User: The target is a DUF1806 domain-containing protein from Bacillaceae: MKPIIPNEIQEYLDQHANKDVYIHLETTTGAYNAHQNENSMTVVAFIRNAKFRYSLAKITGFGPFRVGLKMEEGWTYAEGLTDTTVDEQNRLILAGHHPDGKLAIALQISTVPFPS

The starting nanobody, numbered sequentially rather than by an antibody scheme, is: EVQLVESGGGLVQPGGSLRLSCAASGYTGIPKAMGWYRQAPGKGREFVAAIYSDGSTYYADSVKGRFTISRDNSKNTVYLQMNSLRAEDTAVYYCAALLRDDIDKNYWGQGTQVTVSS

Structure prediction before any mutation:
Amino acid sequence: MKPIIPNEIQEYLDQHANKDVYIHLETTTGAYNAHQNENSMTVVAFIRNAKFRYSLAKITGFGPFRVGLKMEEGWTYAEGLTDTTVDEQNRLILAGHHPDGKLAIALQISTVPFPS
Amino acid sequence: EVQLVESGGGLVQPGGSLRLSCAASGYTGIPKAMGWYRQAPGKGREFVAAIYSDGSTYYADSVKGRFTISRDNSKNTVYLQMNSLRAEDTAVYYCAALLRDDIDKNYWGQGTQVTVSS
Repeated sequence: MKPIIPNEIQEYLDQHANKDVYIHLETTTGAYNAHQNENSMTVVAFIRNAKFRYSLAKITGFGPFRVGLKMEEGWTYAEGLTDTTVDEQNRLILAGHHPDGKLAIALQISTVPFPS
Repeated sequence: EVQLVESGGGLVQPGGSLRLSCAASGYTGIPKAMGWYRQAPGKGREFVAAIYSDGSTYYADSVKGRFTISRDNSKNTVYLQMNSLRAEDTAVYYCAALLRDDIDKNYWGQGTQVTVSS
């Protein structure tokens, strides 16, 4: 994986707008408000191999970054993203980590379904 | 409505200093990040510096060691201390903010002119 360069990510996102894509979104701890409390809310949330069609996507921030996908009825987004790669299947992989190096958040975008 | 208001721009000689300020109004929380971009005539906007709500700071290589970003959380105000200014620092400087609850954009100020000339 390499550090995110936002213009490169934006170009990839724009190329896949208005097309069917498949999404993985994983978090090991989540909070639905502005505060995080790892000790009181240990929520693991997954979106696995969901078919999306976004009309607009944006990468924002200065590092760590936020990526949002505008759906017909709202947004899906991931925050805290610092690192990226594109794999052999041309899937965009974005990640952020806890201080101990374990995965905190991942967003993956694929033009084909993910294997089970 | 969220507004960013810059101040502190002006004319300065090479080697001089300026301090830019940007106040965020219309937002009751602490922005996730605030920072500065600049645009010289005929060029695109260039990242300069950012400060995140956790206190982390980031700088473009062209300004490292000369510019310092800081924040007063009680006022939602970010500062850019610019030292050892050079002619190539001449640009319009734009404040930018990343809010916690607007997920689709950075917010921008109107810009303040910095001119470094003999």

Advisor: Every structure and binding effect described here is a computational prediction, not a measurement.

User: Does the nanobody bind the target better with L99K?

Advisor: No, it is predicted to bind worse. L99, in the binder's CDR3, hydrogen-bonds to target R66 through its backbone. Lysine has the same backbone, so that contact doesn't explain the loss, and the variant has no reliable pose to inspect. The starting sequence remains the working design.

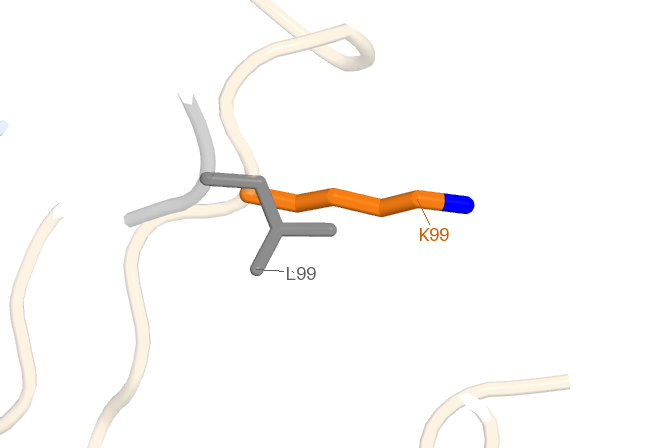
L99K is shown with the old side chain gray and the new one orange; target residues, blue in these close-ups, are too distant to appear here. Here and below, any dashes link polar atoms that lie close in one sampled model; a bond that most other predictions lack is treated as absent in the text.

User: How does the D104Y variant compare with the working design?

Advisor: Its predicted binding is weaker. D104 in CDR3 rests against target W75. Tyrosine trades a small charged group for an aromatic ring, but the resulting complex is too uncertain to show why that fares badly.

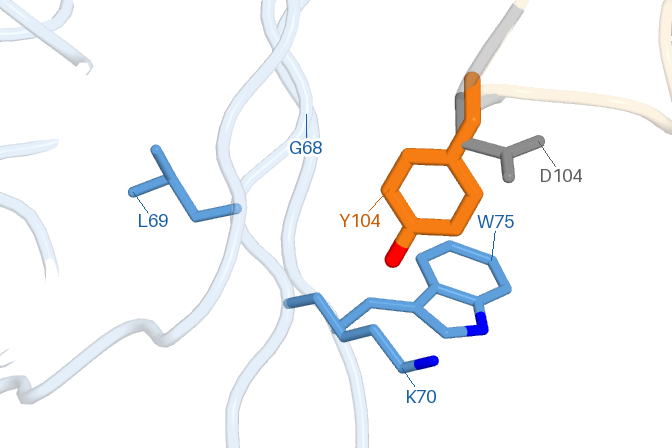
D104Y is shown with target G68, L69, K70 and W75.

User: Is binding enhanced by Y52F together with I103V?

Advisor: No, it is predicted to be diminished. Y52 in CDR2 hydrogen-bonds to the target backbone at F62, G63 and P64, while I103 in CDR3 lies against target R66, W75 and Y77. The swaps remove a hydroxyl and a methyl group, respectively. The variant cannot be placed with confidence, and either swap could be responsible.

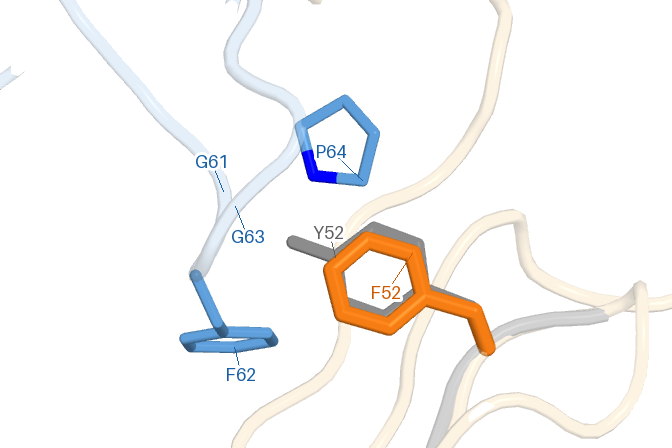
Y52F is laid onto the earlier design's pose beside target G61, F62, G63 and P64.

User: Does L98D make the binder stickier?

Advisor: No, it is modelled as less sticky. L98 in CDR3 touches target T60, G61 and R66. Aspartate might seem a natural partner for arginine, but it is short and may give up too much of leucine's packing. No dependable pose emerges to confirm that.

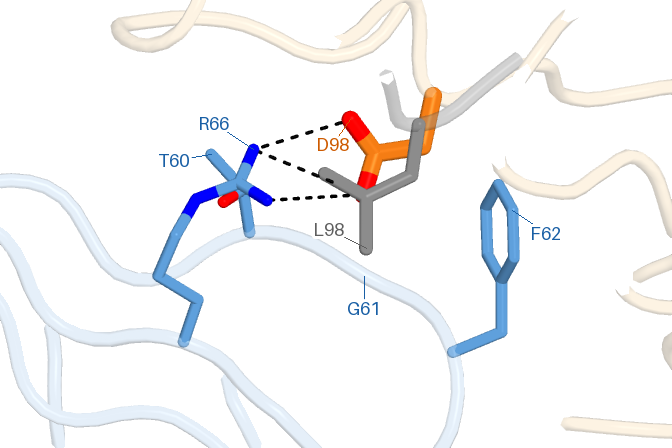
L98D is shown with target T60, G61, F62 and R66.

User: Would you keep the D104L variant or drop it?

Advisor: Drop it; predicted binding suffers. Leucine replaces the CDR3 aspartate beside target W75, and the binder's placement becomes uncertain. Taken with D104Y, this suggests that simply making the position more hydrophobic isn't enough.

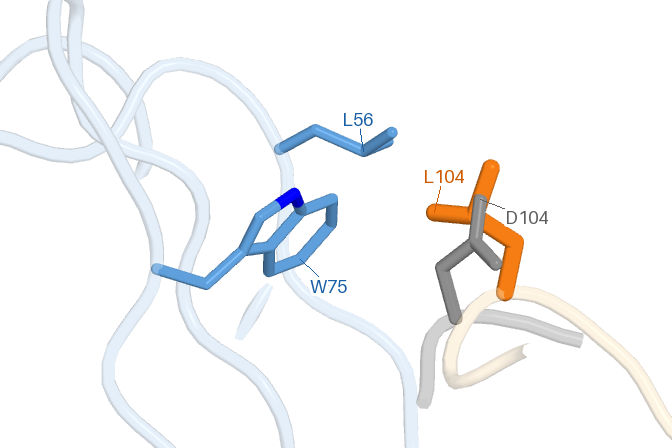
D104L is shown with target L56 and W75.

User: Does the nanobody bind better with Y52F alone?

Advisor: No, the prediction is worse, with no trustworthy pose. Phenylalanine keeps the ring that lies against target G63 and P64 but lacks the hydroxyl. The likely cost is this CDR2 side chain's hydrogen bonding to the backbone of the target loop.

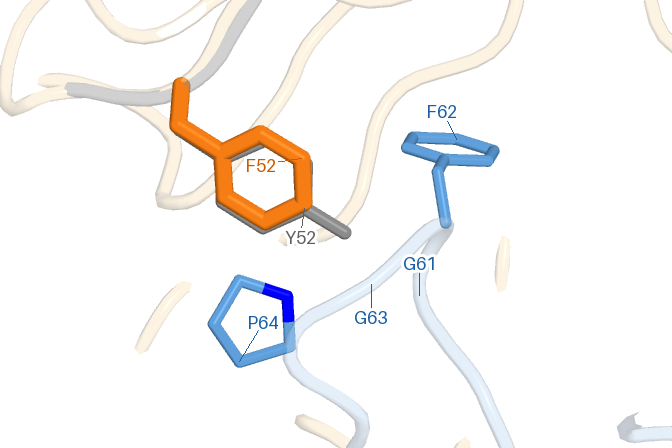
Y52F alone is overlaid on the earlier design's pose near target G61, F62, G63 and P64.

User: Describe how I103L binds compared with the working design.

Advisor: It is expected to bind more weakly. The binder's I103 fits against target R66, W75 and Y77. Leucine is the same size but branches farther from the backbone, so shape probably matters here, although its own contacts can't be established.

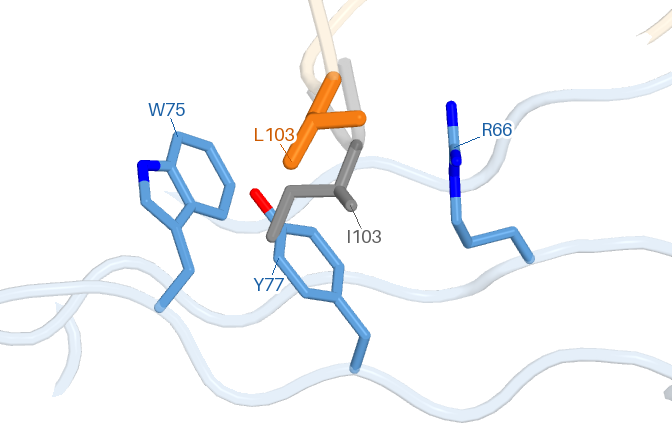
I103L is shown with target R66, W75 and Y77.

User: Is binding enhanced by D104W?

Advisor: Yes, predicted binding is enhanced. Where aspartate meets only target W75, tryptophan also reaches target K58, G68 and K70, and the binder's neighboring I103 gains a backbone hydrogen bond to target T60. The broad indole plausibly covers the space over the glycine and the lysines' hydrocarbon stems in a way that tyrosine and leucine cannot. D104W joins the working design.

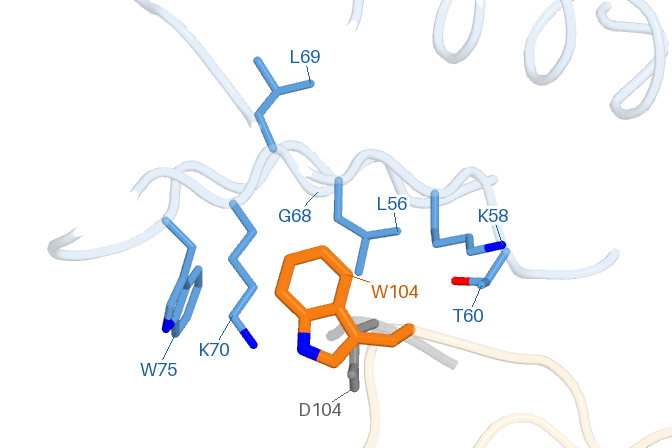
D104W is shown with target L56, K58, T60, G68, L69, K70 and W75.

User: Does G35A make the binder stickier?

Advisor: Yes, it is computed to be stickier. G35 in CDR1 only grazes target F62, whereas alanine sits against it. The added methyl probably fills a small gap in the binder's pocket around that ring. The working design now carries G35A and D104W.

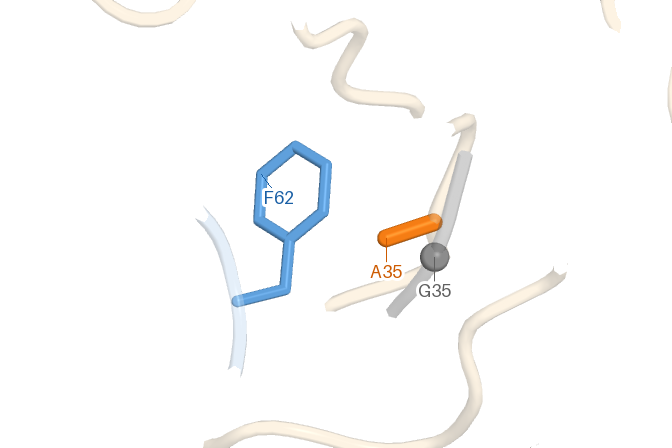
G35A is shown with target F62.

User: Would you keep or drop Y52W?

Advisor: Drop it; binding is predicted to suffer. Tryptophan touches target G63 and P64 but loses tyrosine's hydrogen bonds to their backbone, and the binder's A50 loses contact with target F62. As with Y52F, ring contact seems a poor substitute for a well-placed polar group.

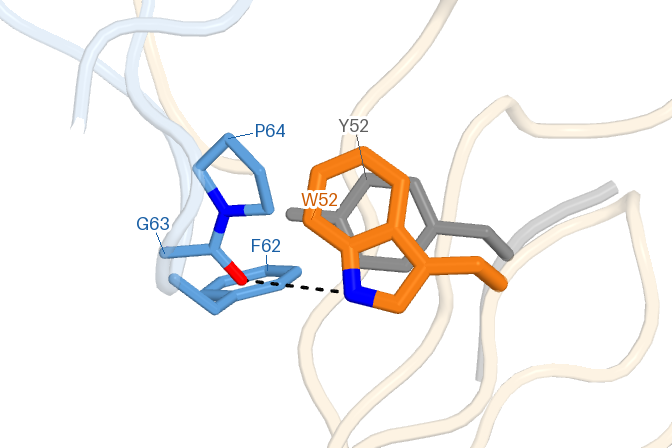
Y52W is shown with target F62, G63 and P64.

User: Does the nanobody bind better with D102E and W104Y?

Advisor: No, it is predicted to bind worse. In CDR3, E102 preserves the backbone hydrogen bond to target R66. Y104 still meets target L56, K58, K70 and W75, but not G68 and L69, which tryptophan covers in the working design. The smaller ring is the likelier cause, though this variant doesn't separate the swaps.

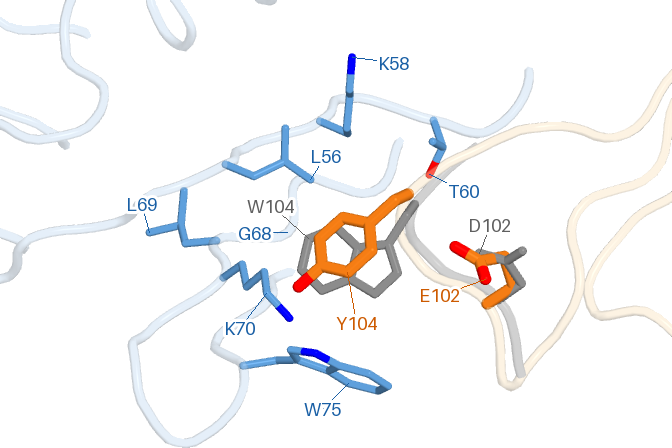
W104Y and D102E are shown with target residues including K58, G68, L69, K70 and W75.

User: How does A35L compare with the working design?

Advisor: Its modelled binding is far weaker, and no convincing pose is found. The binder's A35 already touches target F62, so a space that suits a methyl group is probably overfilled by leucine.

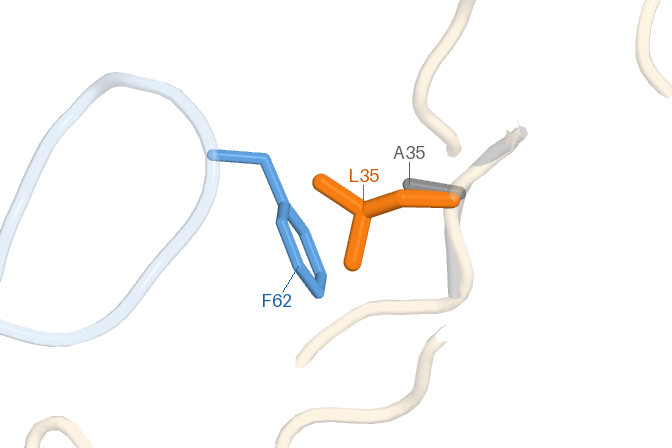
A35L is laid onto the earlier design's pose beside target F62.

User: Is binding enhanced by A96W?

Advisor: No, it is predicted to be greatly diminished. A96, at the base of CDR3, also lines the pocket for target F62. Tryptophan likely takes up the room that ring needs, though the variant's placement is too doubtful to show this.

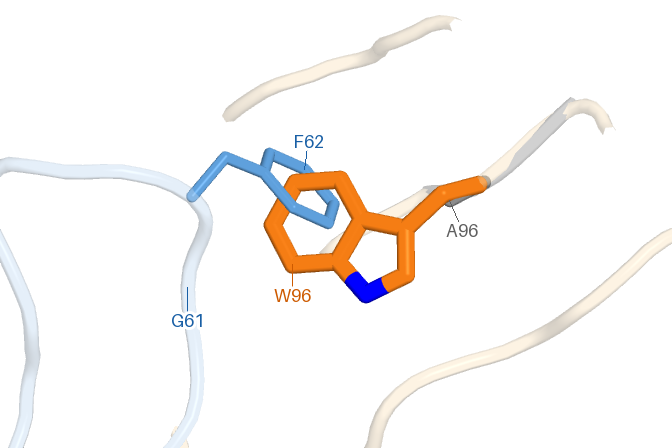
A96W is overlaid on the earlier design's pose near target G61 and F62.

User: Does L98E make the binder stickier?

Advisor: Yes, it is predicted to be stickier. Glutamate retains leucine's contacts with target G61, F62 and R66 and adds a salt bridge to that arginine. It gives up target T60, and the binder's A50 slips off target F62. Being a methylene longer than aspartate, it may combine packing and charge pairing better than L98D does. L98E is carried forward.

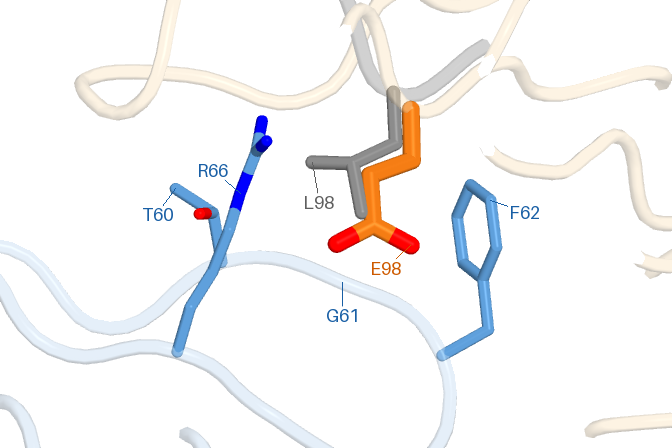
L98E is shown with target T60, G61, F62 and R66.

User: Would you keep or drop the variant with Y52H and Y58H?

Advisor: Keep it; predicted binding improves. In CDR2, H52 maintains the hydrogen bond to the backbone of target G63 but no longer leans on target P64. The binder's Y58 has no consistent contact at this stage, whereas H58 touches target G63 and hydrogen-bonds to the target backbone at F62 and G63. Compact polar rings appear to suit this exposed backbone, though neither swap can be credited alone. Both enter the working design.

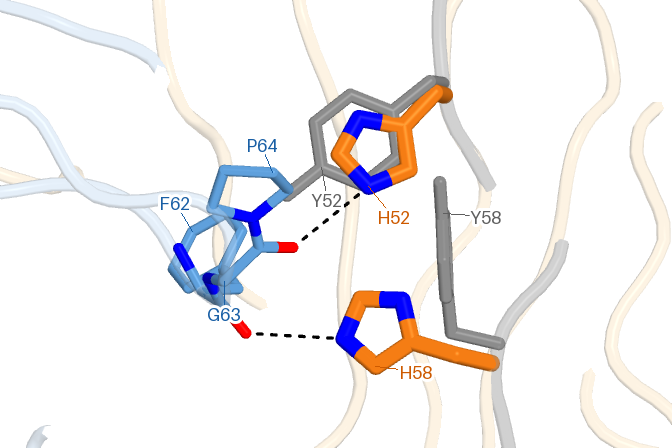
Y52H and Y58H are shown with target F62, G63 and P64.

User: Does this working design bind better with I103L?

Advisor: No, the prediction is again worse. Leucine still lies against target R66, W75 and Y77, and the binder's K32 gains contact with that arginine, but the backbone hydrogen bond from position 103 to target T60 disappears. Isoleucine's branching close to the main chain may help hold CDR3 in a suitable shape.

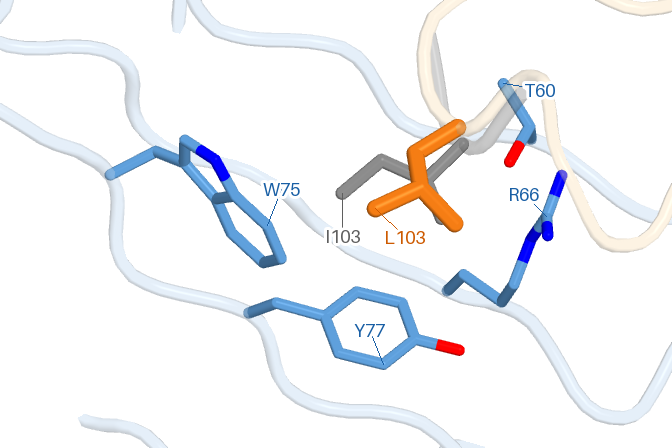
I103L is shown with target T60, R66, W75 and Y77.

User: Describe how K32F binds relative to the working design.

Advisor: It is computed to bind more weakly. K32 in CDR1 only brushes target R66 and E79. Phenylalanine settles against both and against target G61, while the binder's R100 gains a salt bridge to target E79. These added contacts don't explain the decline.

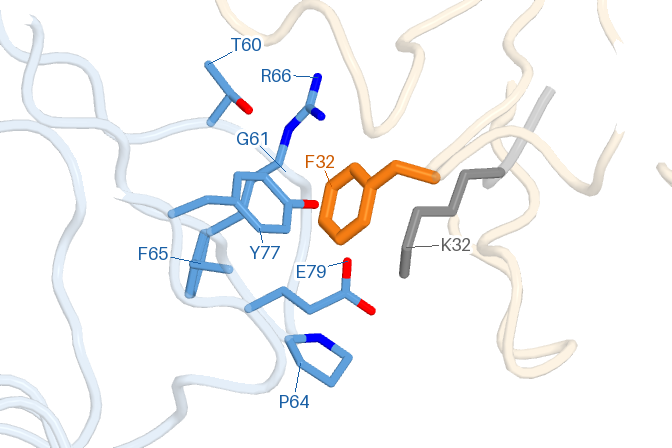
K32F is shown with target residues including G61, R66 and E79.

User: Is binding enhanced by E98D with R100D?

Advisor: No, predicted binding is sharply diminished. In CDR3, D98 keeps the salt bridge to target R66 and the contact with target F62, but loses the packing against target G61 and R66. The binder's R100 skims that arginine, while D100 finds no lasting partner. Target R66 also loses its hydrogen bond to the binder's L99 backbone and ends up near the like charge of binder K32. Together, the swaps seem to disturb the arrangement around the arginine.

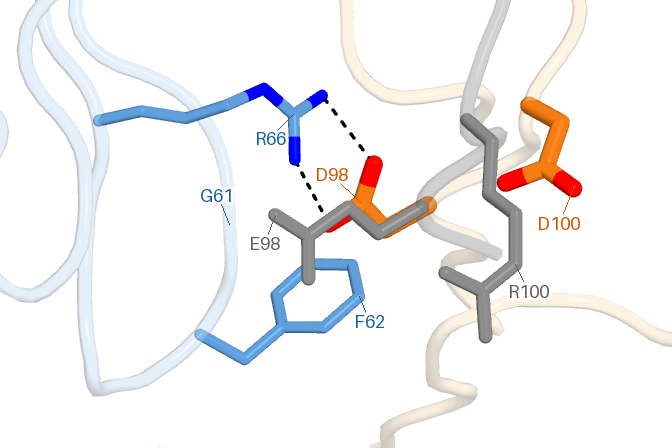
E98D and R100D are shown with target G61, F62 and R66.

User: Do A96I and A97M make the binder stickier?

Advisor: No, it is modelled as far less sticky, with no credible pose. In CDR3, A96 sits against target F62 and A97 hardly reaches it. Crowding of the pocket would agree with A96W, but the methionine may also contribute.

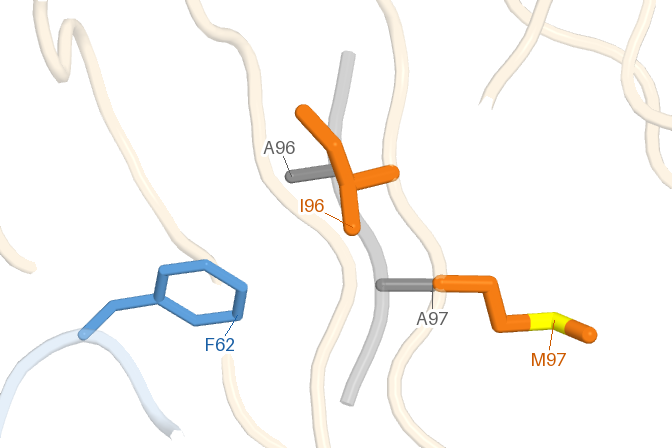
A96I and A97M are laid onto the earlier design's pose beside target F62.

User: Which design is best overall?

Advisor: The one carrying G35A, Y52H, Y58H, L98E and D104W. It is predicted to bind far better than the start, with a confidently modelled interface.

Its sequence is: EVQLVESGGGLVQPGGSLRLSCAASGYTGIPKAMAWYRQAPGKGREFVAAIHSDGSTHYADSVKGRFTISRDNSKNTVYLQMNSLRAEDTAVYYCAAELRDDIWKNYWGQGTQVTVSS

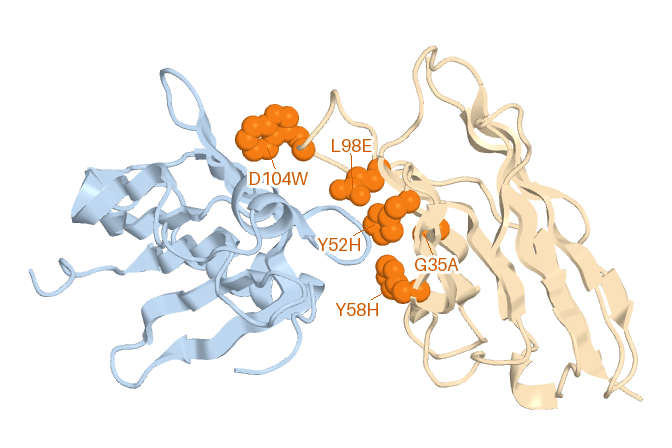
The whole final complex is shown with the target pale blue, the binder pale orange and the side chains that differ from the start as orange spheres.

User: What does this target want from a binder?

Advisor: The predictions favor a snug pocket for target F62, lined by the binder's A33, A35, Y37, A96, E98 and N106. Alanine suits binder positions 35 and 96: glycine at 35 seems to leave a gap, and every variant with more bulk at either fares far worse.

Along the target backbone at F62 and G63, they favor side chains that can hydrogen-bond, best supplied here by histidines together at binder positions 52 and 58. Around target R66, they favor glutamate at binder position 98, which offers both packing and opposite charge, supported by backbone hydrogen bonds from the binder's L99 and D102.

On the target's strands, they favor isoleucine at binder position 103, against target R66, W75 and Y77 with its backbone bonded to target T60, and tryptophan at 104, spread over target K58, G68, L69, K70 and W75.

Besides crowding the pocket, the binder changes they disfavor are phenylalanine or tryptophan at 52, aspartate at 98, leucine at 103, and tyrosine or leucine at 104, along with lysine at 99 and phenylalanine at 32, for reasons the contacts leave open.